Researcher: What is the target, and what are we starting from?

Modeller: The target is a chemotaxis protein from Vibrio, possibly just one domain of it. The binder is a nanobody, a single antibody domain that reaches its target mainly through three loops, CDR1 to CDR3. Residues are numbered sequentially along each chain.
Target sequence: MKIEGLILDKSDITAEVKKRFVTEQMFMVGKVNLITTNPTQTITFHVSEELWSDGRGAESLLSLVGQRTTFDLEFKQFNYCDKEGHHLEITGFHLFKLPSVSPMKS
Starting nanobody: QVQLVESGGGLVQPGRSLRLSCAASGYSLANENIAWYRQAPGKQRELVASINWKDDTNYADSVKGRFTISRDNGKNTVYLQMNSLKPEDTAVYYCNVVLNNYWGQGTQVTVSS

Backbone model:
């Protein structure tokens, strides 16, 4: 699903720490607040560990702050542990792929 | 020019303490997500501790209760206080500004008898 919107501010991009089910190793995922257009509303989407990629995904999303962008989102469920080891089920919008991030690069 | 400089590493005996510092220049660490990672020889880099813009902290289970991350905005510096050090804490420790993907060069910590 393609949704046009705006990441208003850097504070709308949040890193969240999760744990793996088996190893209990910590890893980071993302959460983004997006202001949509037509109609204007706020939605939240989640960014997987793979797309977050130890902050590289965050850097890509940060470069889009203040820029109206089309995000490719899918509605699905992810399962992992919180930092206390409790099982979590996150259902909602998840980023399918990172948007293009080089409009001002050669 | 943004630079992150880690310091405070060294060789110490088990049970001792070290305090790592990550000083930033050309960029403010105030209200930033900051993480400490470590990488031992032959191992993948692992997240050790993080502090977010609201000062919420996270710690790997292997360091929880022994390590403390903190921020001093007046000095534009993030710290990792490492108490009760163990040989398995031996690694290069890296400071990272998460959202901007800025990394320091790393500081070696060696815990050996």
């Amino acid at each position: 699903m393609k949704i046009e919107g705006l990441i208003l501010d850097k504070s709308d991009i949040t890193a969240e720490v999760k744990k793996r089910f088996v190893t209990e190793q910590m890893f980071m995922v993302g959460k983004v607040n997006l202001i949509t257009t037509n109609p204007t509303q706020t939605i939240t989407f989640h960014v997987s560990e793979e797309l977050w990629s130890d902050g590289r995904g965050a850097e890509s999303l940060l470069s889009l702050v203040g820029q109206r962008t089309t995000f490719d989102l899918e509605f699905k469920q992810f399962n992992y542990c919180d930092k206390e080891g409790h099982h979590l089920e996150i259902t909602g919008f998840h980023l399918f792929k990172l948007p293009s991030v080089s409009p001002m690069k050669s | 020019q943004v630079q992150l400089v880690e310091s405070g590493g060294g060789l110490v005996q088990p049970g001792r303490s070290l305090r790592l510092s990550c000083a930033a220049s050309g960029y403010s660490l105030a209200n930033e997500n900051i993480a400490w990672y470590r990488q031992a020889p032959g191992k993948q880099r692992e997240l050790v501790a993080s502090i977010n813009w609201k000062d919420d902290t996270n710690y790997a289970d292997s360091v929880k209760g022994r390590f403390t991350i903190s921020r001093d905005n007046g000095k534009n510096t993030v710290y990792l206080q490492m108490n009760s050090l163990k040989p398995e804490d031996t690694a290069v420790y890296y400071c990272n500004v998460v959202l901007n993907n800025y990394w320091g060069q790393g500081t070696q910590v060696t815990v050996s008898s």

Researcher: Where on the target does it sit?

Modeller: On a mixed surface. Target helices supply Lys10, Trp52, Glu59 and Leu62, strands supply Ile13, Val17, Lys19, Met26 and Met28, and a loop supplies Lys83. So there are greasy patches with charges around them. In the starting nanobody, Glu32 in CDR1 forms a salt bridge with target Lys10, and framework Asp61 forms another with target Lys19, though target Glu24 puts a like charge close by. Framework Leu47 covers Val17, Met26 and Met28. In CDR3, Val98 meets Met28, Leu99 meets Ile13 and Trp52, and Asn101 lies against Glu59. All of this, including every outcome we discuss, comes from a structure prediction model; no assay has measured any binding.

Researcher: The start is the first reference, then. Rate p.Ser50Tyr with p.Leu99Phe as a modification to the binder's binding. Ser50, in CDR2, has only slight contact with target Val17 and Met28. Leu99 nestles against Ile13 and Trp52 and pairs backbone to backbone with Glu59.

Modeller: Harmful, most likely, and by a large margin, so the reference stays. The model finds no placement it trusts for either new side chain. Two bulky aromatic rings may be too large for the space, but the changes came together, so neither can be blamed alone.

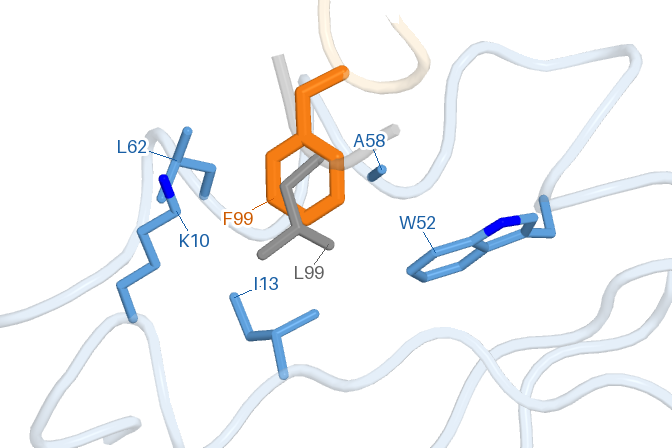
Close-up of p.Leu99Phe, with the old side chain in gray, the new one in orange and target residues Lys10, Ile13, Trp52, Ala58 and Leu62 in blue. Here and below, any dashes link polar atoms that lie close in one sampled model; only those that persist from model to model count as bonds in the text.

Researcher: Could p.Leu99Arg weaken the interaction with the target? It replaces the same CDR3 leucine, with its contacts to Ile13, Trp52 and Glu59.

Modeller: Yes, it likely weakens it, and severely; the reference is unchanged. The predicted complex is no longer reliable. The likely reason is that a charged side chain is poorly suited to the greasy surface of Ile13 and Trp52.

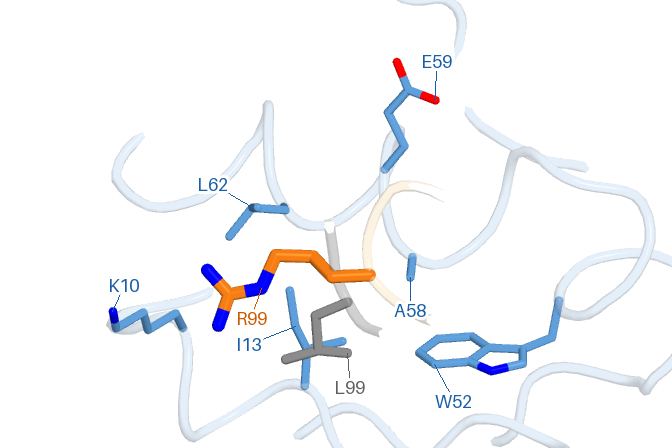
Close-up of p.Leu99Arg beside target residues Lys10, Ile13, Trp52, Ala58, Glu59 and Leu62.

Researcher: Is the effect of p.Glu32Phe on affinity positive, negative, or null? Glu32 is the CDR1 residue in the salt bridge with target Lys10.

Modeller: Negative, by prediction, and strongly so. The reference stays. No dependable binding position emerges for Phe32. Phenylalanine has no charge, so it cannot replace the salt bridge, which probably matters here.

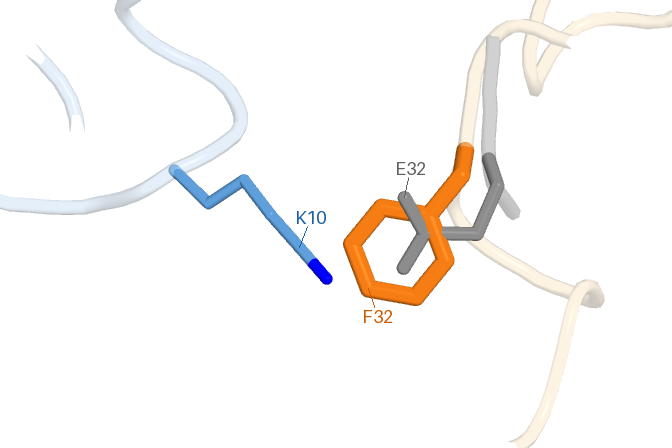
Close-up of p.Glu32Phe, laid onto the earlier design's pose, with target residue Lys10.

Researcher: If we swap in the p.Leu99Ile variant, does the binder hold onto the target any differently? Leu99 still has its contacts with Ile13 and Trp52 and its backbone pairing with Glu59.

Modeller: Yes, it is expected to hold on better, so this design becomes the reference. Ile99 touches Lys10, Ile13, Thr14 and Trp52, and neighbouring Asn100 gains a hydrogen bond to Lys10. The backbone pairing with Glu59 is no longer seen. Isoleucine stays greasy but has a different shape, which may let it fit this patch more fully.

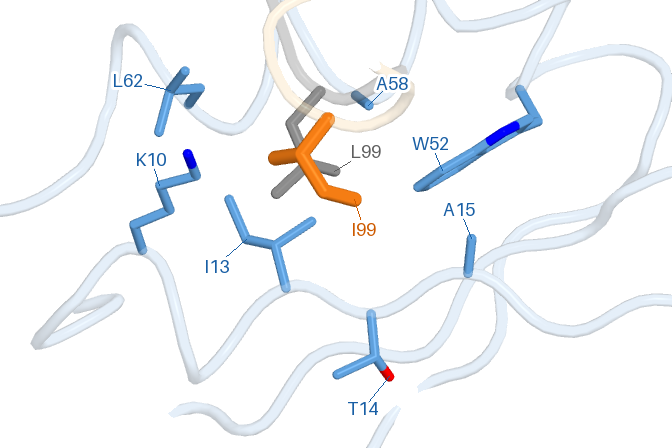
Close-up of p.Leu99Ile among target residues Lys10, Ile13, Thr14, Ala15, Trp52, Ala58 and Leu62.

Researcher: Explain how p.Ile99Tyr with p.Asn101Leu changes binding to the target. Ile99 has the contacts you just gave, and Asn101 touches Gly55 and Glu59 and hydrogen-bonds to Glu59.

Modeller: It erodes binding, the model predicts, by a wide margin. The reference keeps Ile99 and Asn101. Neither new residue can be placed with confidence. Leucine's side chain cannot hydrogen-bond to Glu59, and tyrosine is much larger than isoleucine; either could contribute, and the pair doesn't separate them.

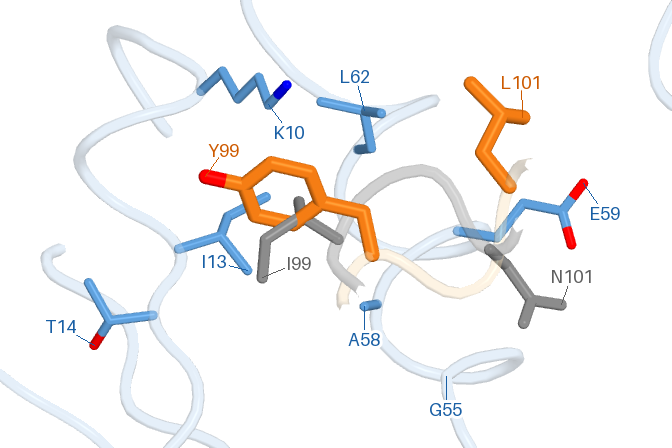
Close-up of p.Ile99Tyr and p.Asn101Leu, laid onto the earlier design's pose, with target residues Lys10, Ile13, Thr14, Gly55, Ala58, Glu59 and Leu62.

Researcher: State whether p.Asn100Thr is favourable or unfavourable for binding. Asn100, in CDR3, hydrogen-bonds to target Lys10.

Modeller: Unfavourable, on the prediction, though the loss is plain rather than drastic. The reference stays. Thr100 rests against Leu62 instead, the hydrogen bond to Lys10 is gone, and Ile99 also loses its contact with Lys10. Weaker engagement of that lysine is the likely cause.

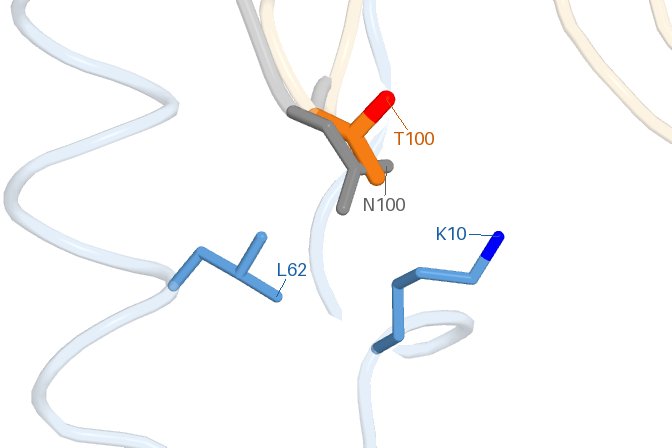
Close-up of p.Asn100Thr with target residues Lys10 and Leu62.

Researcher: Rate p.Asn101Glu as a modification to the binder's binding. Asn101 sits by Gly55 and Glu59, with a hydrogen bond to Glu59.

Modeller: Harmful, most likely, and heavily so; the reference keeps Asn101. The model loses confidence in how the two proteins meet. Glutamate would bring a negative charge towards the target's own negative Glu59, and that repulsion is a reasonable explanation.

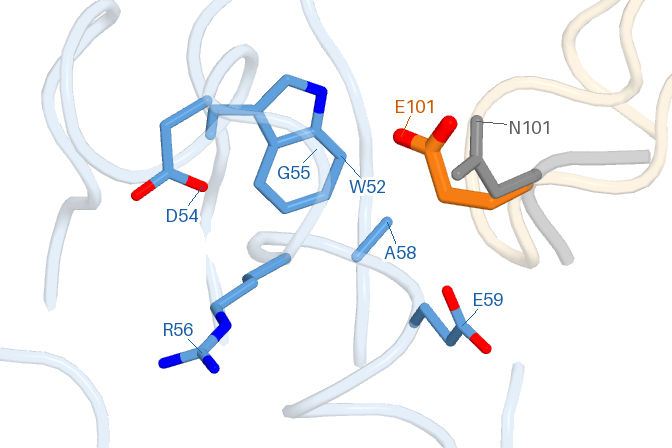
Close-up of p.Asn101Glu near target residues Trp52, Asp54, Gly55, Arg56, Ala58 and Glu59.

Researcher: Could p.Asn100Glu weaken the interaction with the target? The asparagine there hydrogen-bonds to Lys10, and glutamate carries the opposite charge to lysine.

Modeller: Yes, it likely weakens it, to a plain but not drastic degree, so Asn100 stays in the reference. Glu100 does form a salt bridge with Lys10 and also touches Leu62, while Ile99 loses its contact with Lys10. The contacts don't fully explain the drop: a modelled salt bridge is no guarantee of a gain.

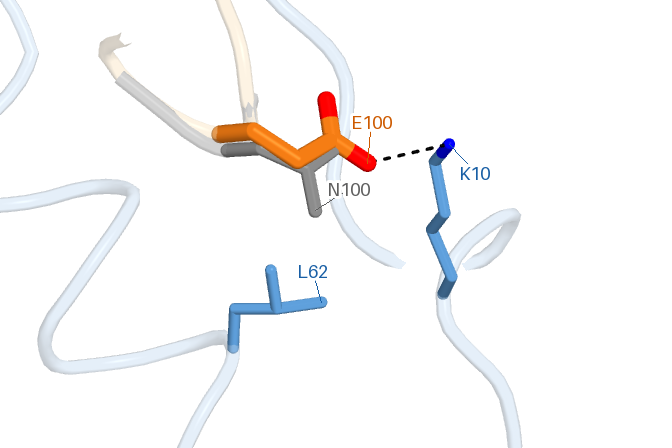
Close-up of p.Asn100Glu with target residues Lys10 and Leu62.

Researcher: Is the effect of p.Asn33Phe with p.Asn101Leu on affinity positive, negative, or null? Asn33, in CDR1, only grazes target Ala15. Asn101 has its contacts with Gly55 and Glu59.

Modeller: Negative, in the prediction, and large. The reference is unchanged. Phe33 covers Ala15 and Met28, and Leu101 touches Gly55, Arg56 and Glu59. Ile99 reaches Leu62 but leaves Lys10, and Asn100 drops its hydrogen bond to Lys10. The added greasy contact seems not to repay the lost polar ones, though the two changes can't be told apart.

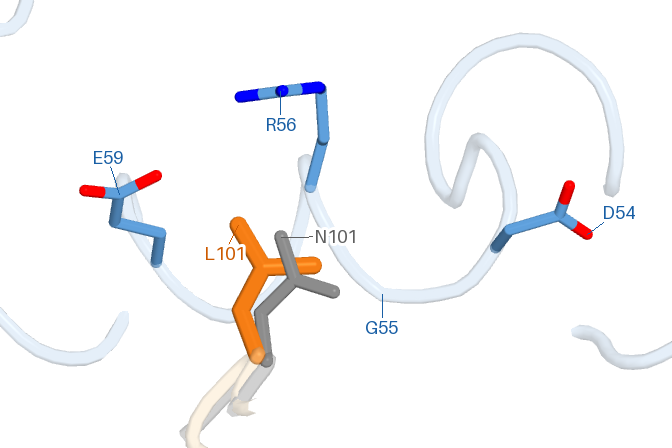
Close-up of p.Asn101Leu with target residues Asp54, Gly55, Arg56 and Glu59.

Researcher: If we swap in the p.Glu32Val and p.Val98Ile variant, does the binder hold onto the target any differently? Glu32 has the salt bridge with Lys10, and Val98, in CDR3, touches Met28.

Modeller: Yes, it is predicted to lose hold, and badly; the reference stays. Neither residue's position can be trusted in the model. Valine cannot keep the salt bridge, which is the likelier problem, since valine to isoleucine is a small step. That remains a guess, because the changes were paired.

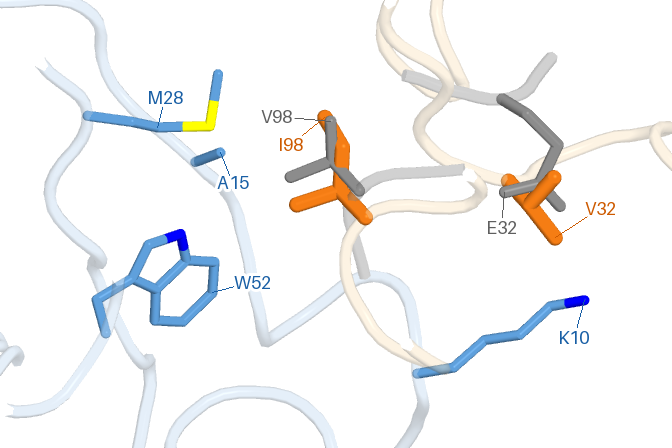
Close-up of p.Val98Ile and p.Glu32Val with target residues Lys10, Ala15, Met28 and Trp52.

Researcher: Explain how p.Tyr27Ser with p.Asn101Tyr changes binding to the target. Tyr27, in CDR1, hydrogen-bonds to Lys10, and Asn101 does the same with Glu59.

Modeller: It is expected to erode binding, by a large amount, so the reference holds. Yet the modelled contacts look rich. Tyr101 touches Asp54, Gly55, Arg56 and Glu59 and hydrogen-bonds to Arg56, Val98 reaches Trp52, and Ile99 touches Ala58 and pairs with the Glu59 backbone. Ser27, however, has no steady contact. Losing the bond to Lys10 may matter, but the contacts alone don't account for so large a fall.

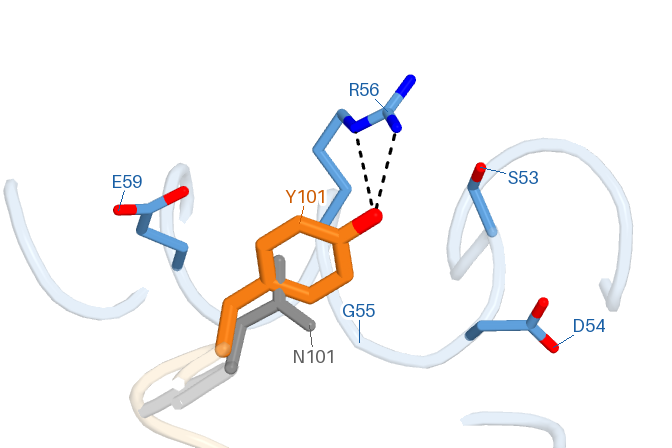
Close-up of p.Asn101Tyr with target residues Ser53, Asp54, Gly55, Arg56 and Glu59.

Researcher: State whether p.Ser50Arg with p.Asn101Thr is favourable or unfavourable for binding. Ser50 makes slight contact with Val17 and Met28, and Asn101 is the residue bonded to Glu59.

Modeller: Unfavourable, the model suggests, and strongly. The reference keeps both original residues. No credible arrangement appears for either replacement. Arginine's charge may sit poorly beside Val17 and Met28, but the share of each change is unknown.

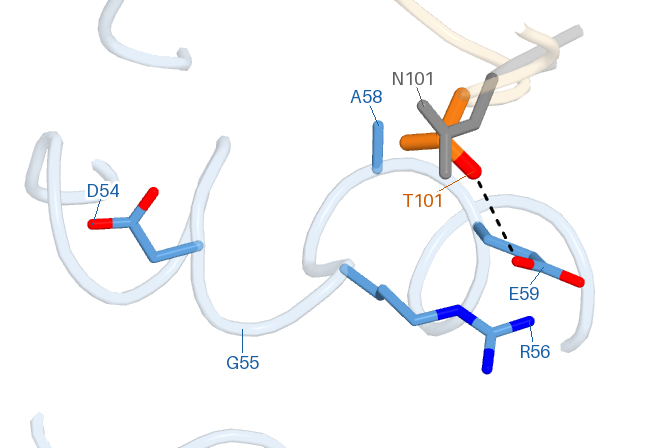
Close-up of p.Asn101Thr with target residues Asp54, Gly55, Arg56, Ala58 and Glu59.

Researcher: Rate p.Glu32Arg as a modification to the binder's binding. This is the glutamate paired with Lys10 again.

Modeller: Harmful, most likely, with a large predicted loss; Glu32 stays in the reference. The model can't settle on an interface. Arginine and Lys10 are both positive, so an attraction probably becomes a repulsion.

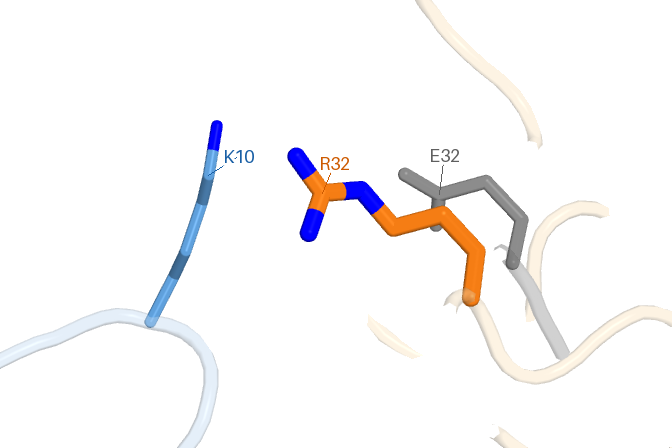
Close-up of p.Glu32Arg facing target residue Lys10.

Researcher: Could p.Ile99Phe weaken the interaction with the target? Ile99 touches Lys10, Ile13, Thr14 and Trp52.

Modeller: Yes, it likely weakens it, by a great deal, and the reference keeps Ile99. The predicted placement becomes unreliable. Phenylalanine is greasy too, so greasiness alone isn't enough; its bulkier, flat ring is the probable difficulty.

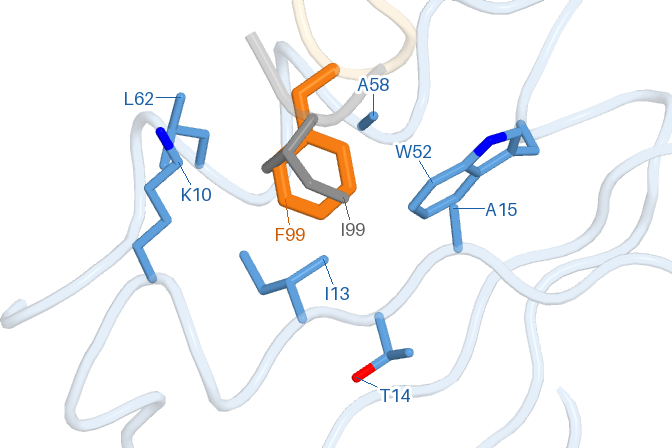
Close-up of p.Ile99Phe with target residues Lys10, Ile13, Thr14, Ala15, Trp52, Ala58 and Leu62.

Researcher: Is the effect of p.Glu32Tyr with p.Asn58Arg on affinity positive, negative, or null? Glu32 holds Lys10, while Asn58, in CDR2, touches Val17 and hydrogen-bonds to Lys83.

Modeller: Negative, as computed, and large; the reference stands. Neither side chain gets a trustworthy position. Tyrosine lacks the charge to pair with Lys10, and Arg58 would bring a positive charge near Lys83. Both are plausible causes, and this design can't rank them.

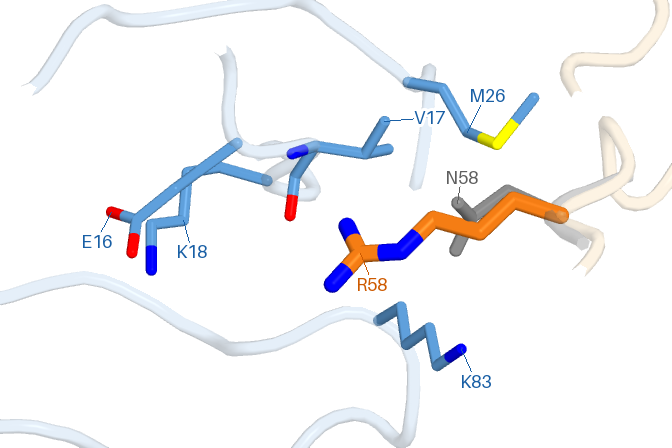
Close-up of p.Asn58Arg, laid onto the earlier design's pose, with target residues Glu16, Val17, Lys18, Met26 and Lys83.

Researcher: If we swap in the p.Ser50Trp and p.Val98Tyr variant, does the binder hold onto the target any differently? Ser50 has its slight contact with Val17 and Met28, and Val98 touches Met28.

Modeller: Yes, it likely loses hold, by a wide margin, so the reference is unchanged. The model offers no convincing fit. Both replacements are far larger than the originals, so crowding near Met28 is a fair inference, with the blame undivided.

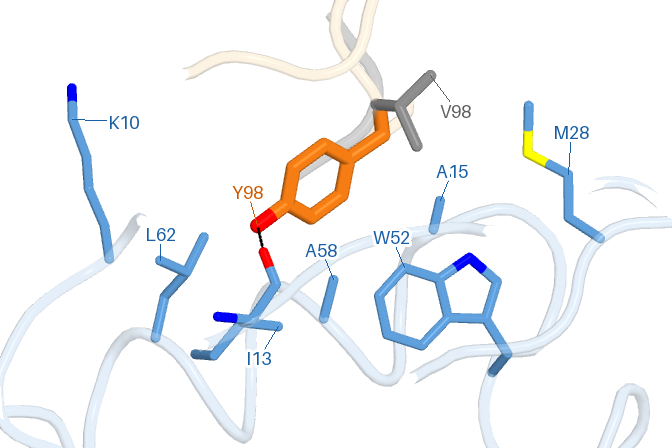
Close-up of p.Val98Tyr with target residues Lys10, Ile13, Ala15, Met28, Trp52, Ala58 and Leu62.

Researcher: Explain how p.Asn33Gln with p.Trp53Arg changes binding to the target. Asn33 only grazes Ala15, and Trp53, in CDR2, has no steady target contact.

Modeller: It boosts binding, the model predicts, and this design becomes the reference. Gln33 touches Thr14 and Ala15, and its side chain hydrogen-bonds to the backbone of Ala15. Arg53 lies against Ser11, hydrogen-bonds to Thr14, and its side chain also bonds to the backbone of Lys10 and Ile13. Ile99 adds contact with Leu62. Longer polar side chains probably reach partners the old ones missed, though the gain can't be split between the two.

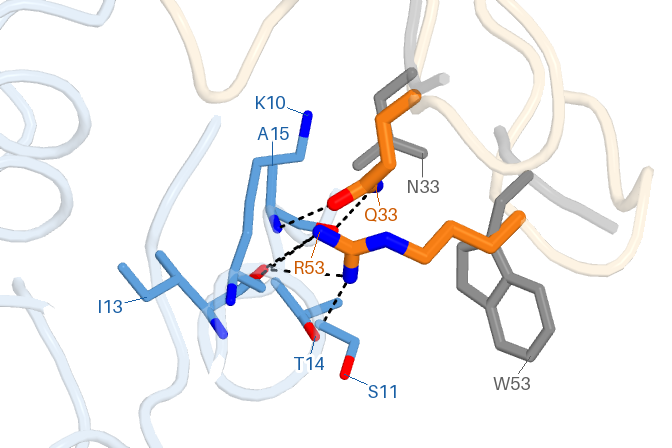
Close-up of p.Trp53Arg and p.Asn33Gln with target residues Lys10, Ser11, Ile13, Thr14 and Ala15.

Researcher: Which design is best overall?

Modeller: This last one, carrying p.Leu99Ile, p.Asn33Gln and p.Trp53Arg. It is predicted to bind far better than the start, with a confidently modelled interface.
Best design: QVQLVESGGGLVQPGRSLRLSCAASGYSLANEQIAWYRQAPGKQRELVASINRKDDTNYADSVKGRFTISRDNGKNTVYLQMNSLKPEDTAVYYCNVVINNYWGQGTQVTVSS

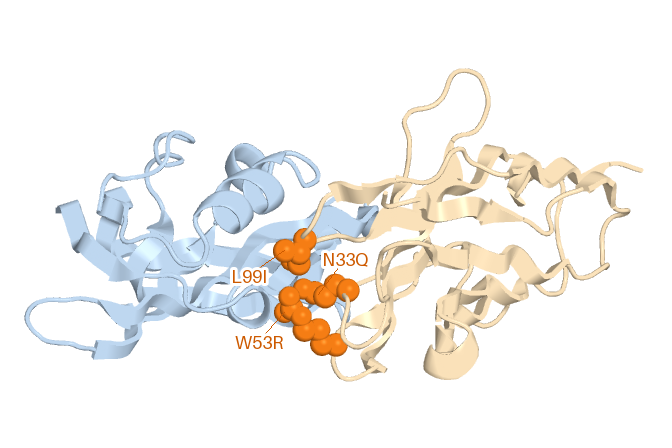
The whole final complex, with the target in pale blue, the binder in pale orange and the side chains that differ from the start as orange spheres.

Researcher: What does this target want from a binder?

Modeller: The predictions favor a compact, greasy residue at position 99, against Ile13, Thr14 and Trp52. Isoleucine does better than leucine, while phenylalanine and arginine each fail alone; tyrosine was tried only in a pair.

Position 32 favors a negative charge for Lys10. Phenylalanine and arginine each cost a great deal alone, and the pairs with valine or tyrosine fit that pattern. At 100, asparagine is preferred to threonine or glutamate, so even an opposite charge facing Lys10 isn't automatically better.

At 101, beside Glu59, asparagine looks best. Glutamate alone is strongly disfavoured; leucine, tyrosine and threonine also did poorly, but always alongside another change. Positions 33 and 53 seem to suit longer polar side chains, glutamine and arginine, that reach the backbone and Thr14 around Lys10 to Ala15, a lesson that rests on one paired design.

More tentatively, keep serine at 50, valine at 98 and asparagine at 58, since their replacements were tested only in pairs. Overall, avoid bulky rings at 99, positive charge facing Lys10 from 32, and negative charge facing Glu59 from 101. And don't judge a design by its number of contacts: some well-connected models were still predicted to bind much worse.